An antibody against a mixed polar and nonpolar surface of Son of sevenless homolog 1

A surface that mixes charged and nonpolar groups poses a double problem: a binder must cover the nonpolar parts without stranding charges away from water or a partner. The site considered here, on the N-terminal Ras-GEF domain of mouse Son of sevenless homolog 1, sets a loop bearing methionine and aromatic residues beside helices rich in arginine and lysine. The binder is an antibody Fv.

Target: GIPIIKAGTVLKLIERLTYHMYADPNFVRTFLTTYRSFCRPQELLSLLIERFEIPEPEPTEADRIAIENGDQPLSAELKRFRKEYIQPVQLRVLNVCRHWVEHHFYDFERDADLLQRMEEFIGTVRGKAMKKWVESITKIIQRKK

Starting design: VH: QVQLQESGPGLVKPSETLSLTCTVSGFSVRFSAWHWVRQAPGKGLEWLGVIHFGEPPLYNTPFTSRLTISVDTSKNQFSLKLSSVTAADTAVYYCARRELFYFDHWGQGTLVTVSS VL: EIVLTQSPDFQSVTPKEKVTITCRASQSLIDQLHWYQQKPDQSPKLLIKHADTLESGIPSRFSGSGSGTDFTLTINSLEAEDAATYYCQQGFFFPATFGQGTKLEIK

The predicted pose of the binder on its target:
Amino acid sequence: GIPIIKAGTVLKLIERLTYHMYADPNFVRTFLTTYRSFCRPQELLSLLIERFEIPEPEPTEADRIAIENGDQPLSAELKRFRKEYIQPVQLRVLNVCRHWVEHHFYDFERDADLLQRMEEFIGTVRGKAMKKWVESITKIIQRKK
Amino acid sequence: QVQLQESGPGLVKPSETLSLTCTVSGFSVRFSAWHWVRQAPGKGLEWLGVIHFGEPPLYNTPFTSRLTISVDTSKNQFSLKLSSVTAADTAVYYCARRELFYFDHWGQGTLVTVSS
Amino acid sequence: EIVLTQSPDFQSVTPKEKVTITCRASQSLIDQLHWYQQKPDQSPKLLIKHADTLESGIPSRFSGSGSGTDFTLTINSLEAEDAATYYCQQGFFFPATFGQGTKLEIK
Repeated sequence: GIPIIKAGTVLKLIERLTYHMYADPNFVRTFLTTYRSFCRPQELLSLLIERFEIPEPEPTEADRIAIENGDQPLSAELKRFRKEYIQPVQLRVLNVCRHWVEHHFYDFERDADLLQRMEEFIGTVRGKAMKKWVESITKIIQRKK
Repeated sequence: QVQLQESGPGLVKPSETLSLTCTVSGFSVRFSAWHWVRQAPGKGLEWLGVIHFGEPPLYNTPFTSRLTISVDTSKNQFSLKLSSVTAADTAVYYCARRELFYFDHWGQGTLVTVSS
Repeated sequence: EIVLTQSPDFQSVTPKEKVTITCRASQSLIDQLHWYQQKPDQSPKLLIKHADTLESGIPSRFSGSGSGTDFTLTINSLEAEDAATYYCQQGFFFPATFGQGTKLEIK
């Protein structure tokens, strides 16, 4: 029968799929070819969106103390964490989305709501760093329709 | 102002271990991703590997069996060890900081010669 | 791994001329291609990030363009101090890779 995959295992696979240090194109390809045995397409999109929307850390007590003392808040270093971890993860999510629409568009042909959700998600993505990625994904979707 | 400085022996005998340290000032080594890149004389740049504090290091495929990269947060340093060196490992070794997939700060580089 | 192929390997140039260096990636990088300058006996210095964004402190005569697989570094009015080797680099896909380099010399 089909292997039973625990929810924590799927979250670990999403983490590896969107790892901030590197994109492993072989893992991305293999995952997107095989995932339907343990994860539905609608569930995969929800997990990718959740991964993309990781909130920034809350200000620490040290941040508040620094601000009260007139010092530079640790939020400058938290903004650096965003640049080094959060933004890389966001680009990795977009890379997975790009591969999904480009090479596995049949999931979206089979489920119009999934395509609508993907287009809505891509339409919410903002920022100069993401602009070319959004454009590429949008062009691929328009071509495949 | 972020500065990186490589240090270590400039001469290493074949079959021994090349050991280098990058001292980071003006920025905490606990943040960012820290890379080693080398350049053989007259040749191009070759990426060796990366470490981000709290995560396993990643090594370029040819070096996975010989390369160790580590971080020492108490000294604000990260290090490279390359075992079983040959003359082909003679190069200038650079440490570098990654910002969103590019290297925005580099050390001055240190020449390591592998010779008997 | 992503192969980055630069052209030309070498170019002898006159000051004030426009210089164009290209980098072709073996797979699409979208905009994840970066340019460095390396002068003799110096470390590489970042010039252009994300294909077309000039790094702070870099003279405006340098510019980058392209997306996908084809990228260009342009020096619009070459100055003598621009004699150096130029590298393209990607770090988005494992492993990080560099082009083979383009050496510019002054006539």

All structures and effects on binding are computed, not measured, and reflect how a structure prediction model judges the interface. Numbering is sequential along each chain, without an antibody scheme. Antibody residues are marked heavy or light, and unmarked residues belong to the target.

At the start, heavy A33, V50 and H52 surround the target's M21, and heavy F101 lies against P88 and R92. Light F92 touches A23, L91, R92, N95 and W133, while light I30 rests on R98, K132 and W133. This design is the initial running best. Each mutant is made from the running best and compared with it.

Heavy F31Y with heavy S32A leaves computed binding about the same. In CDR-H1, the tyrosine settles against E77 and R80, while alanine gives up the serine's hydrogen bonds to E84. Gain and loss may cancel, and neither substitution is kept.

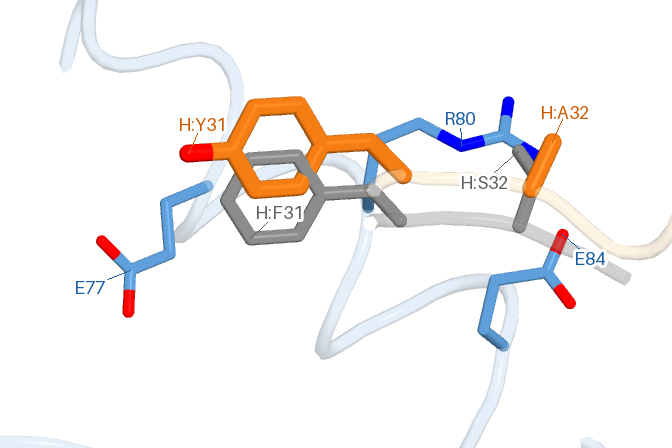
Heavy F31Y and S32A beside target E77, R80 and E84, with old side chains gray, new ones orange and target residues blue. Only one of the repeated predictions is pictured each time, with dashes for its possible hydrogen bonds; the text counts only contacts that most of the models share.

The mutant carrying heavy A33I and heavy H52Q is predicted to bind better and becomes the running best. Both positions stay against M21, and the CDR-H2 glutamine adds a hydrogen bond to H20. Isoleucine may enclose the flexible methionine more fully than alanine, but this comparison cannot separate the two effects.

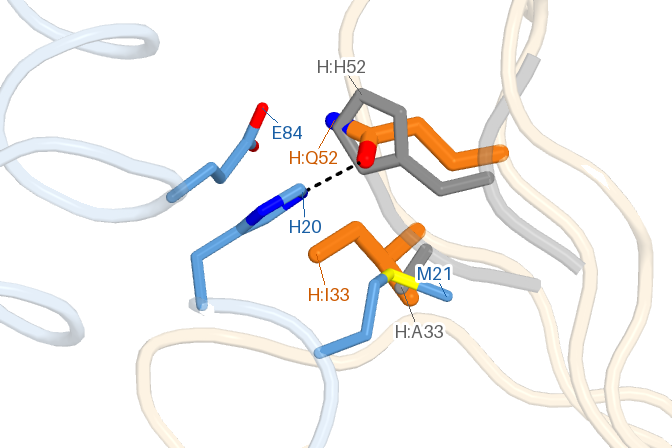
Heavy A33I and H52Q beside target H20, M21 and E84.

Combining heavy F31Y, heavy F101L and light Q32I sends computed binding sharply down. The tyrosine adds contacts and the isoleucine still meets W133, but leucine in CDR-H3 only grazes L91 and R92, where phenylalanine lay against P88 and R92. Losing the ring is a plausible cause, since aromatic faces suit proline and arginine, though it is not tested alone.

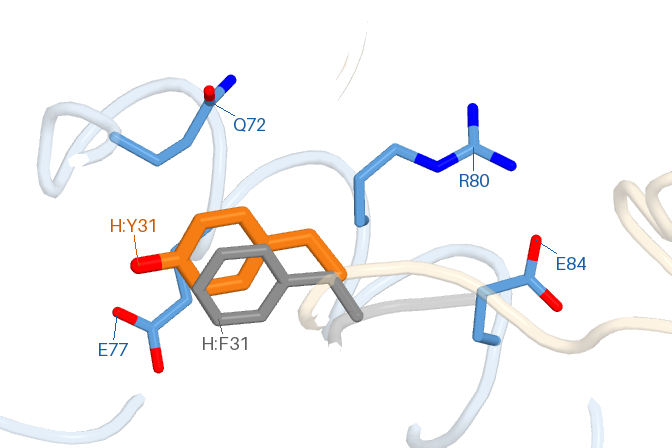
Heavy F31Y beside target Q72, E77, R80 and E84.

Heavy F27W with light F93L is computed to be neutral. Tryptophan keeps R80 and extends to Q72 and A76, whereas the CDR-L3 leucine keeps P25 but leaves A23.

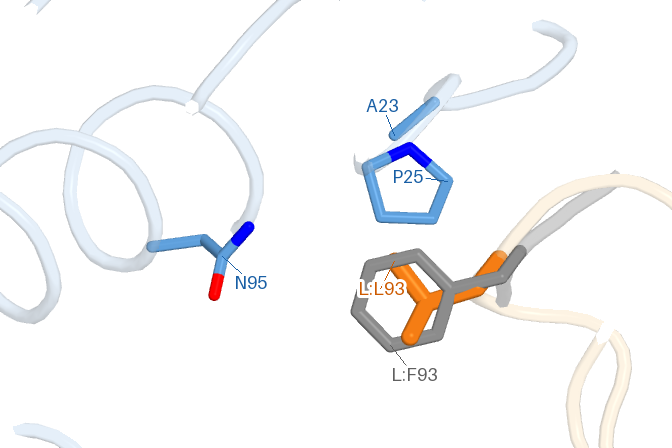
Light F93L beside target A23, P25 and N95.

The pair heavy I33W and heavy R97E is disfavored by the calculation. Tryptophan spreads from M21 to H20 and E84, and glutamate forms a salt bridge with R80 where arginine had no stable partner. However, heavy R98 loses its hydrogen bond to the H20 backbone, so the new contacts may come at their neighbors' expense.

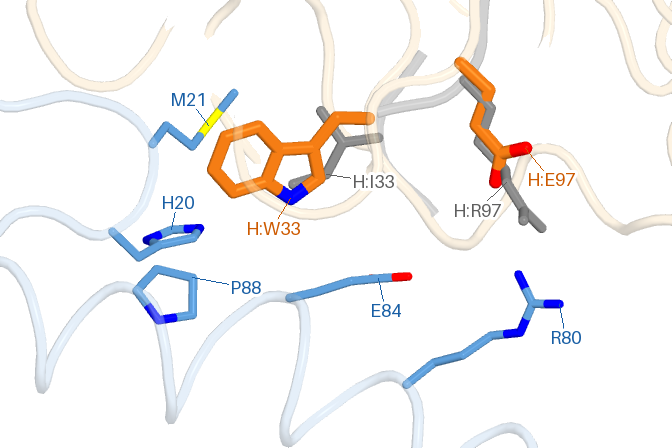
Heavy I33W and R97E beside target H20, M21, R80 and E84.

With light I30F and light F92D, the antibody is predicted to bind worse. Light F30 keeps the isoleucine's partners. Aspartate gains a salt bridge to R92 but surrenders the ring's broad contact, including L91 and W133. An ion pair probably repays little of that lost nonpolar burial.

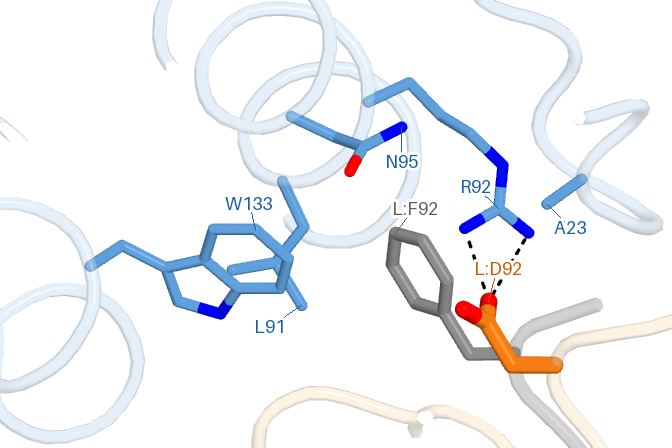
Light F92D beside target A23, L91, R92, N95 and W133.

Light F93W alone makes little computed difference. The larger ring retains A23 and P25 and reaches N95, while neighboring light F92 loses its backbone hydrogen bond to A23.

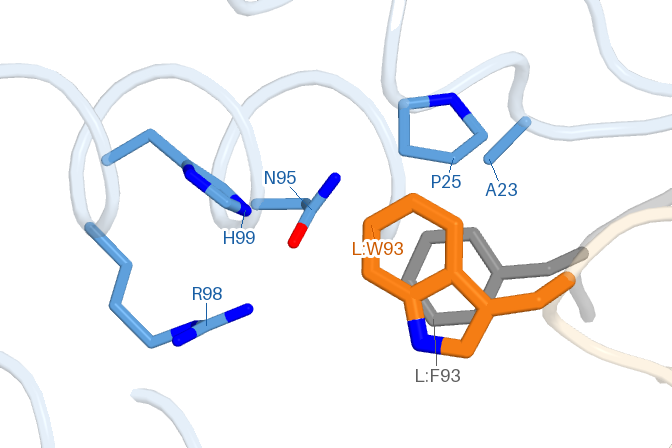
Light F93W beside target A23, P25 and N95.

The reversion heavy Q52H is predicted to bind about as well as the running best. Histidine keeps the H20 hydrogen bond and the M21 contact, and also bonds to E84 and Y85. Glutamine stays, but the tie suggests that heavy I33 matters more in the earlier gain.

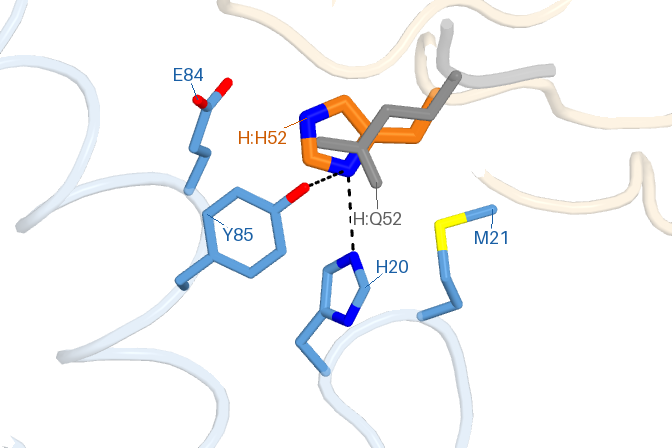
Heavy Q52H beside target H20, M21, E84 and Y85.

Computed binding holds steady with heavy L100G. Removing this CDR-H3 side chain forfeits contact with Q87 and P88, while heavy I33, R97 and R98 pick up contacts. The leucine appears dispensable, perhaps because its neighbors adjust, but remains in the running best.

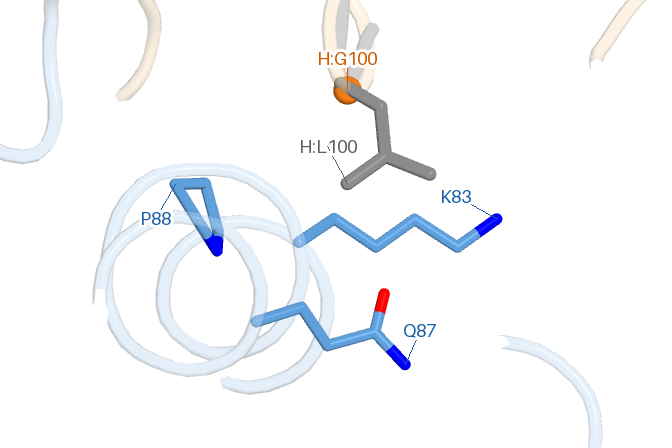
Heavy L100G beside target K83, Q87 and P88.

Heavy I33A, light I30F and light F94N together are neither favored nor disfavored by the calculation. Alanine recedes from M21, light F30 keeps the existing contacts, and asparagine preserves both the Y22 contact and the backbone bond to A23. A new salt bridge from light D31 to K132 may compensate for the alanine. Tolerance of light F30 here points to light F92D as the earlier liability.

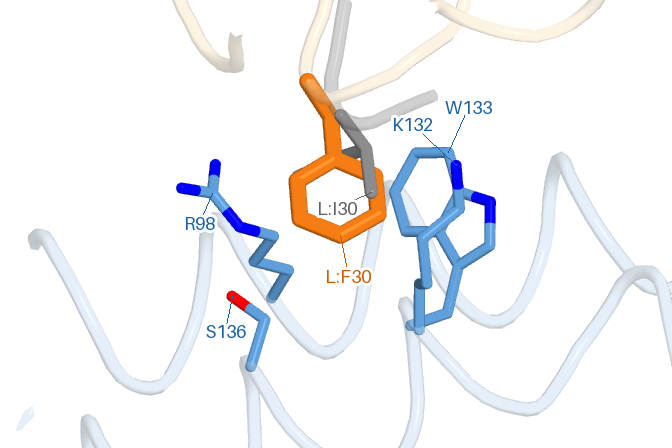
Light I30F beside target R98, K132, W133 and S136.

On its own, heavy F31Y leaves predicted binding unchanged. Phenylalanine rests on E77, whereas tyrosine only brushes E77 and E84, and its hydroxyl finds no steady partner on the target.

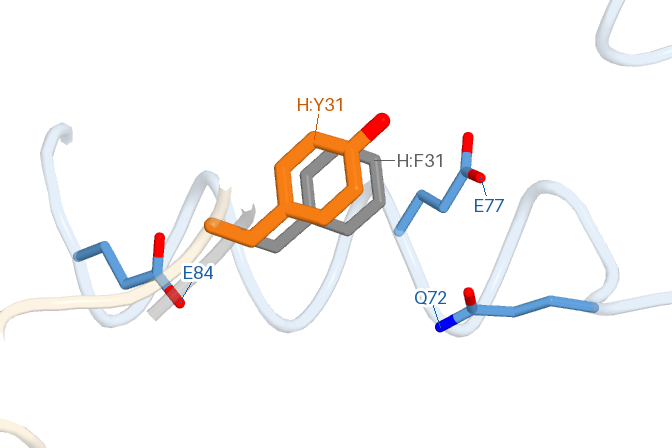
Heavy F31Y beside target Q72, E77 and E84.

When heavy F31Y is joined by heavy L58H and light I30V, computed binding goes up, and all three enter the running best. Tyrosine moves from E77 to R80. The CDR-H2 histidine leaves M21, keeps Y22 and makes a hydrogen bond to Y19 that a leucine side chain cannot offer. Valine holds R98, K132 and W133 without reaching S136. No single substitution can be given the credit.

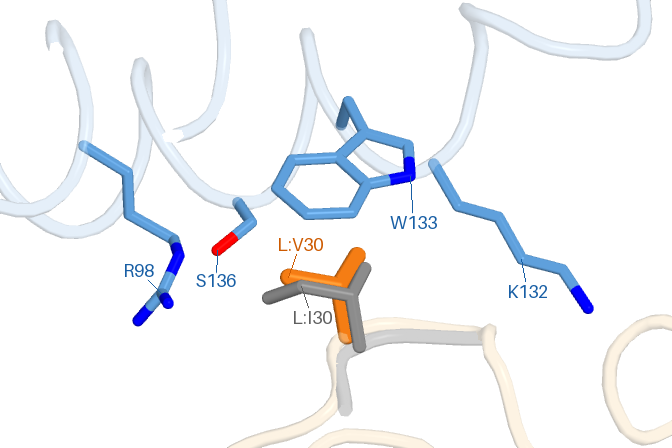
Light I30V beside target R98, K132, W133 and S136.

Light Q32E is computed to be neutral. This CDR-L1 residue stays against W133 and gains a hydrogen bond to it, a benefit perhaps offset by the cost of stripping water from a carboxylate.

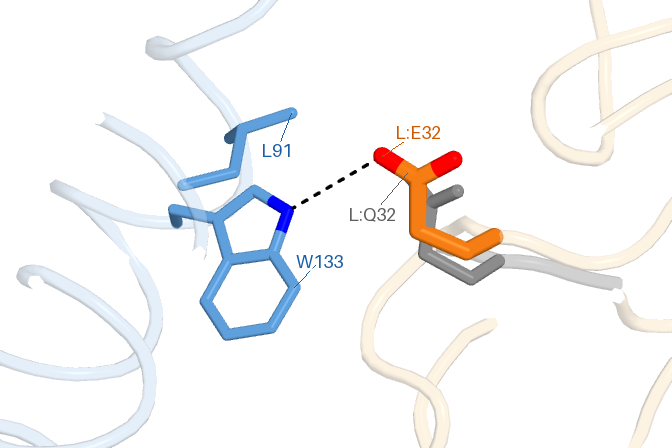
Light Q32E beside target L91 and W133.

Heavy H58V has no clear effect on predicted binding. Valine still touches Y22 but loses Y19 altogether, which argues that the histidine's hydrogen bond is not essential.

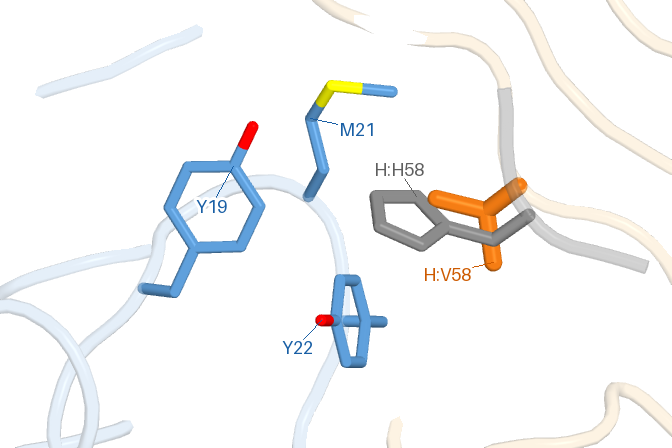
Heavy H58V beside target Y19, M21 and Y22.

Light F94G is slightly favored by the calculation and is carried forward. The ring's contact with Y22 disappears, while the backbone hydrogen bond to A23, which needs no side chain, survives. Heavy E55 shifts from H20 onto Y19 and M21. Glycine may let the loops settle differently, though the contacts do not clearly explain the small gain.

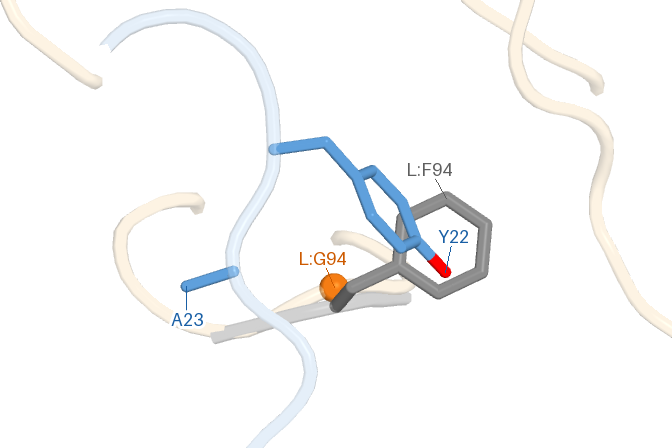
Light F94G beside target Y22 and A23.

Light S28E with light V30Y is computed to be unfavorable. Glutamate forms a salt bridge with R98, which serine hardly reached, and tyrosine bonds to N95. Yet the tyrosine gives up valine's contact with K132, and light D31 loses its hydrogen bond to W133, suggesting that CDR-L1 is displaced.

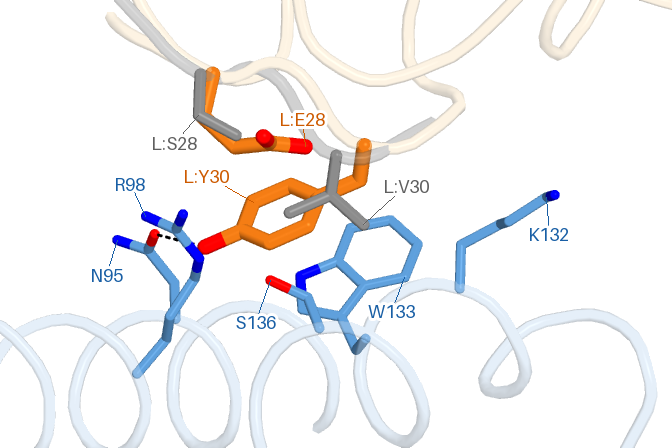
Light S28E and V30Y beside target N95, R98, K132 and W133.

The double reversion heavy H58L and light V30I is predicted to bind about equally well and is not kept. Leucine regains M21 alongside Y22, and isoleucine holds the valine's partners except S136. The earlier gain involving these positions therefore has no simple explanation in either side chain.

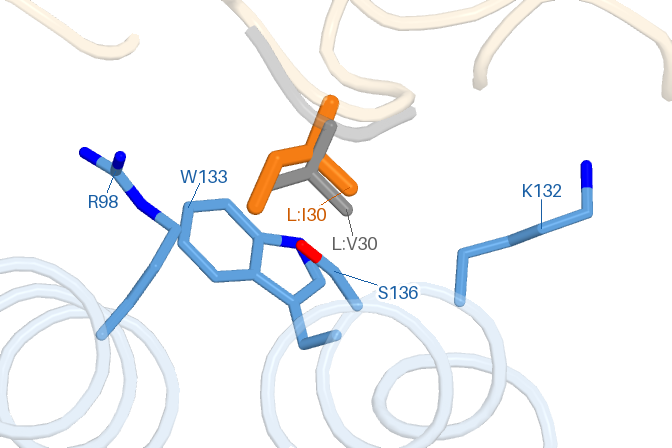
Light V30I beside target R98, K132, W133 and S136.

With heavy H58L, light V30F and light G94F, computed binding goes down slightly. Leucine again reaches M21, light F30 keeps the valine's partners, and light F94 recovers Y22 as heavy W47 loses it. The direction agrees with the small predicted advantage of light G94, though the cause is not isolated.

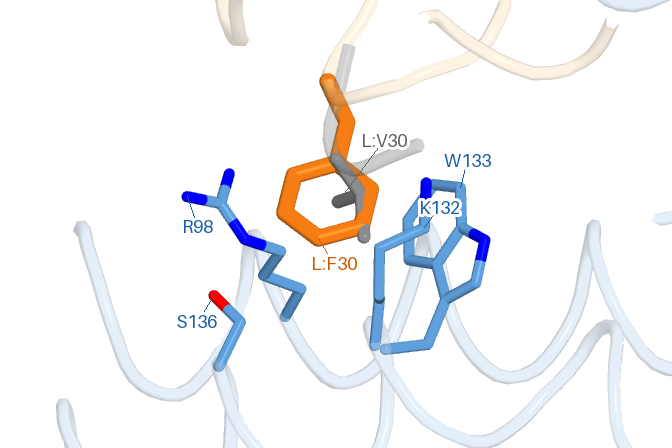
Light V30F beside target R98, K132, W133 and S136.

Light S28E alone leaves computed binding level. Glutamate now lies against R98 without a salt bridge, while light V30 loses that contact. This implicates light V30Y, alone or in combination, in the loss computed for the pair.

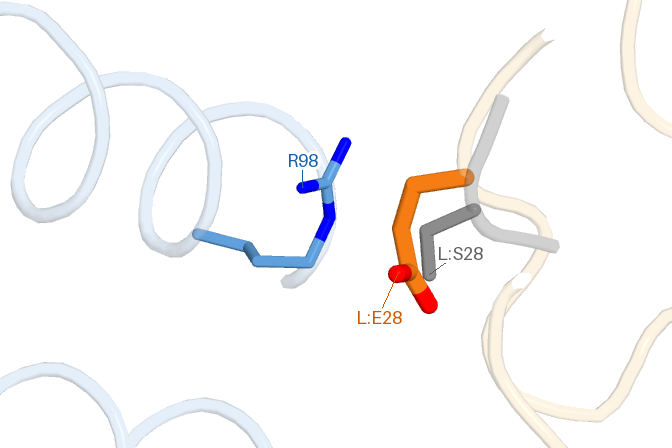
Light S28E beside target R98.

The best design overall carries heavy F31Y, A33I, H52Q and L58H with light I30V and F94G. It is predicted to bind far better than the start, through a confidently modelled interface.

Final design: VH: QVQLQESGPGLVKPSETLSLTCTVSGFSVRYSIWHWVRQAPGKGLEWLGVIQFGEPPHYNTPFTSRLTISVDTSKNQFSLKLSSVTAADTAVYYCARRELFYFDHWGQGTLVTVSS VL: EIVLTQSPDFQSVTPKEKVTITCRASQSLVDQLHWYQQKPDQSPKLLIKHADTLESGIPSRFSGSGSGTDFTLTINSLEAEDAATYYCQQGFFGPATFGQGTKLEIK

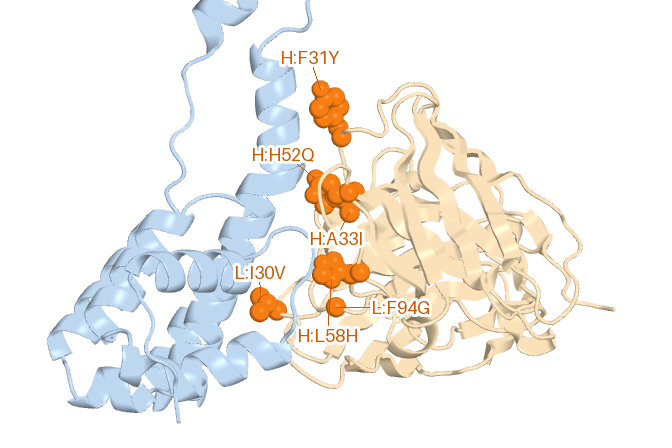
The final complex, with the target pale blue, the antibody pale orange and side chains that differ from the start as orange spheres.

The predictions favor a binder that surrounds M21 with medium-sized side chains: isoleucine at heavy 33, with glutamine or histidine at heavy 52 to bond with H20. They also appear to favor aromatic rings at heavy 101 and light 92, covering P88, L91, R92 and W133, although that evidence comes from combined substitutions. Valine or isoleucine suits light 30, against R98, K132 and W133. Light 94 contributes a backbone hydrogen bond to A23, with glycine slightly preferred to phenylalanine. Heavy 58, heavy 100 and light 93 tolerate the alternatives tried.

The calculations disfavor mutants that remove either central ring, put tyrosine at light 30, or pair tryptophan at heavy 33 with glutamate at heavy 97. Despite the site's many basic residues, no mutant that adds an acid is predicted to bind better, so a new salt bridge is a poor reason to disturb an existing nonpolar fit.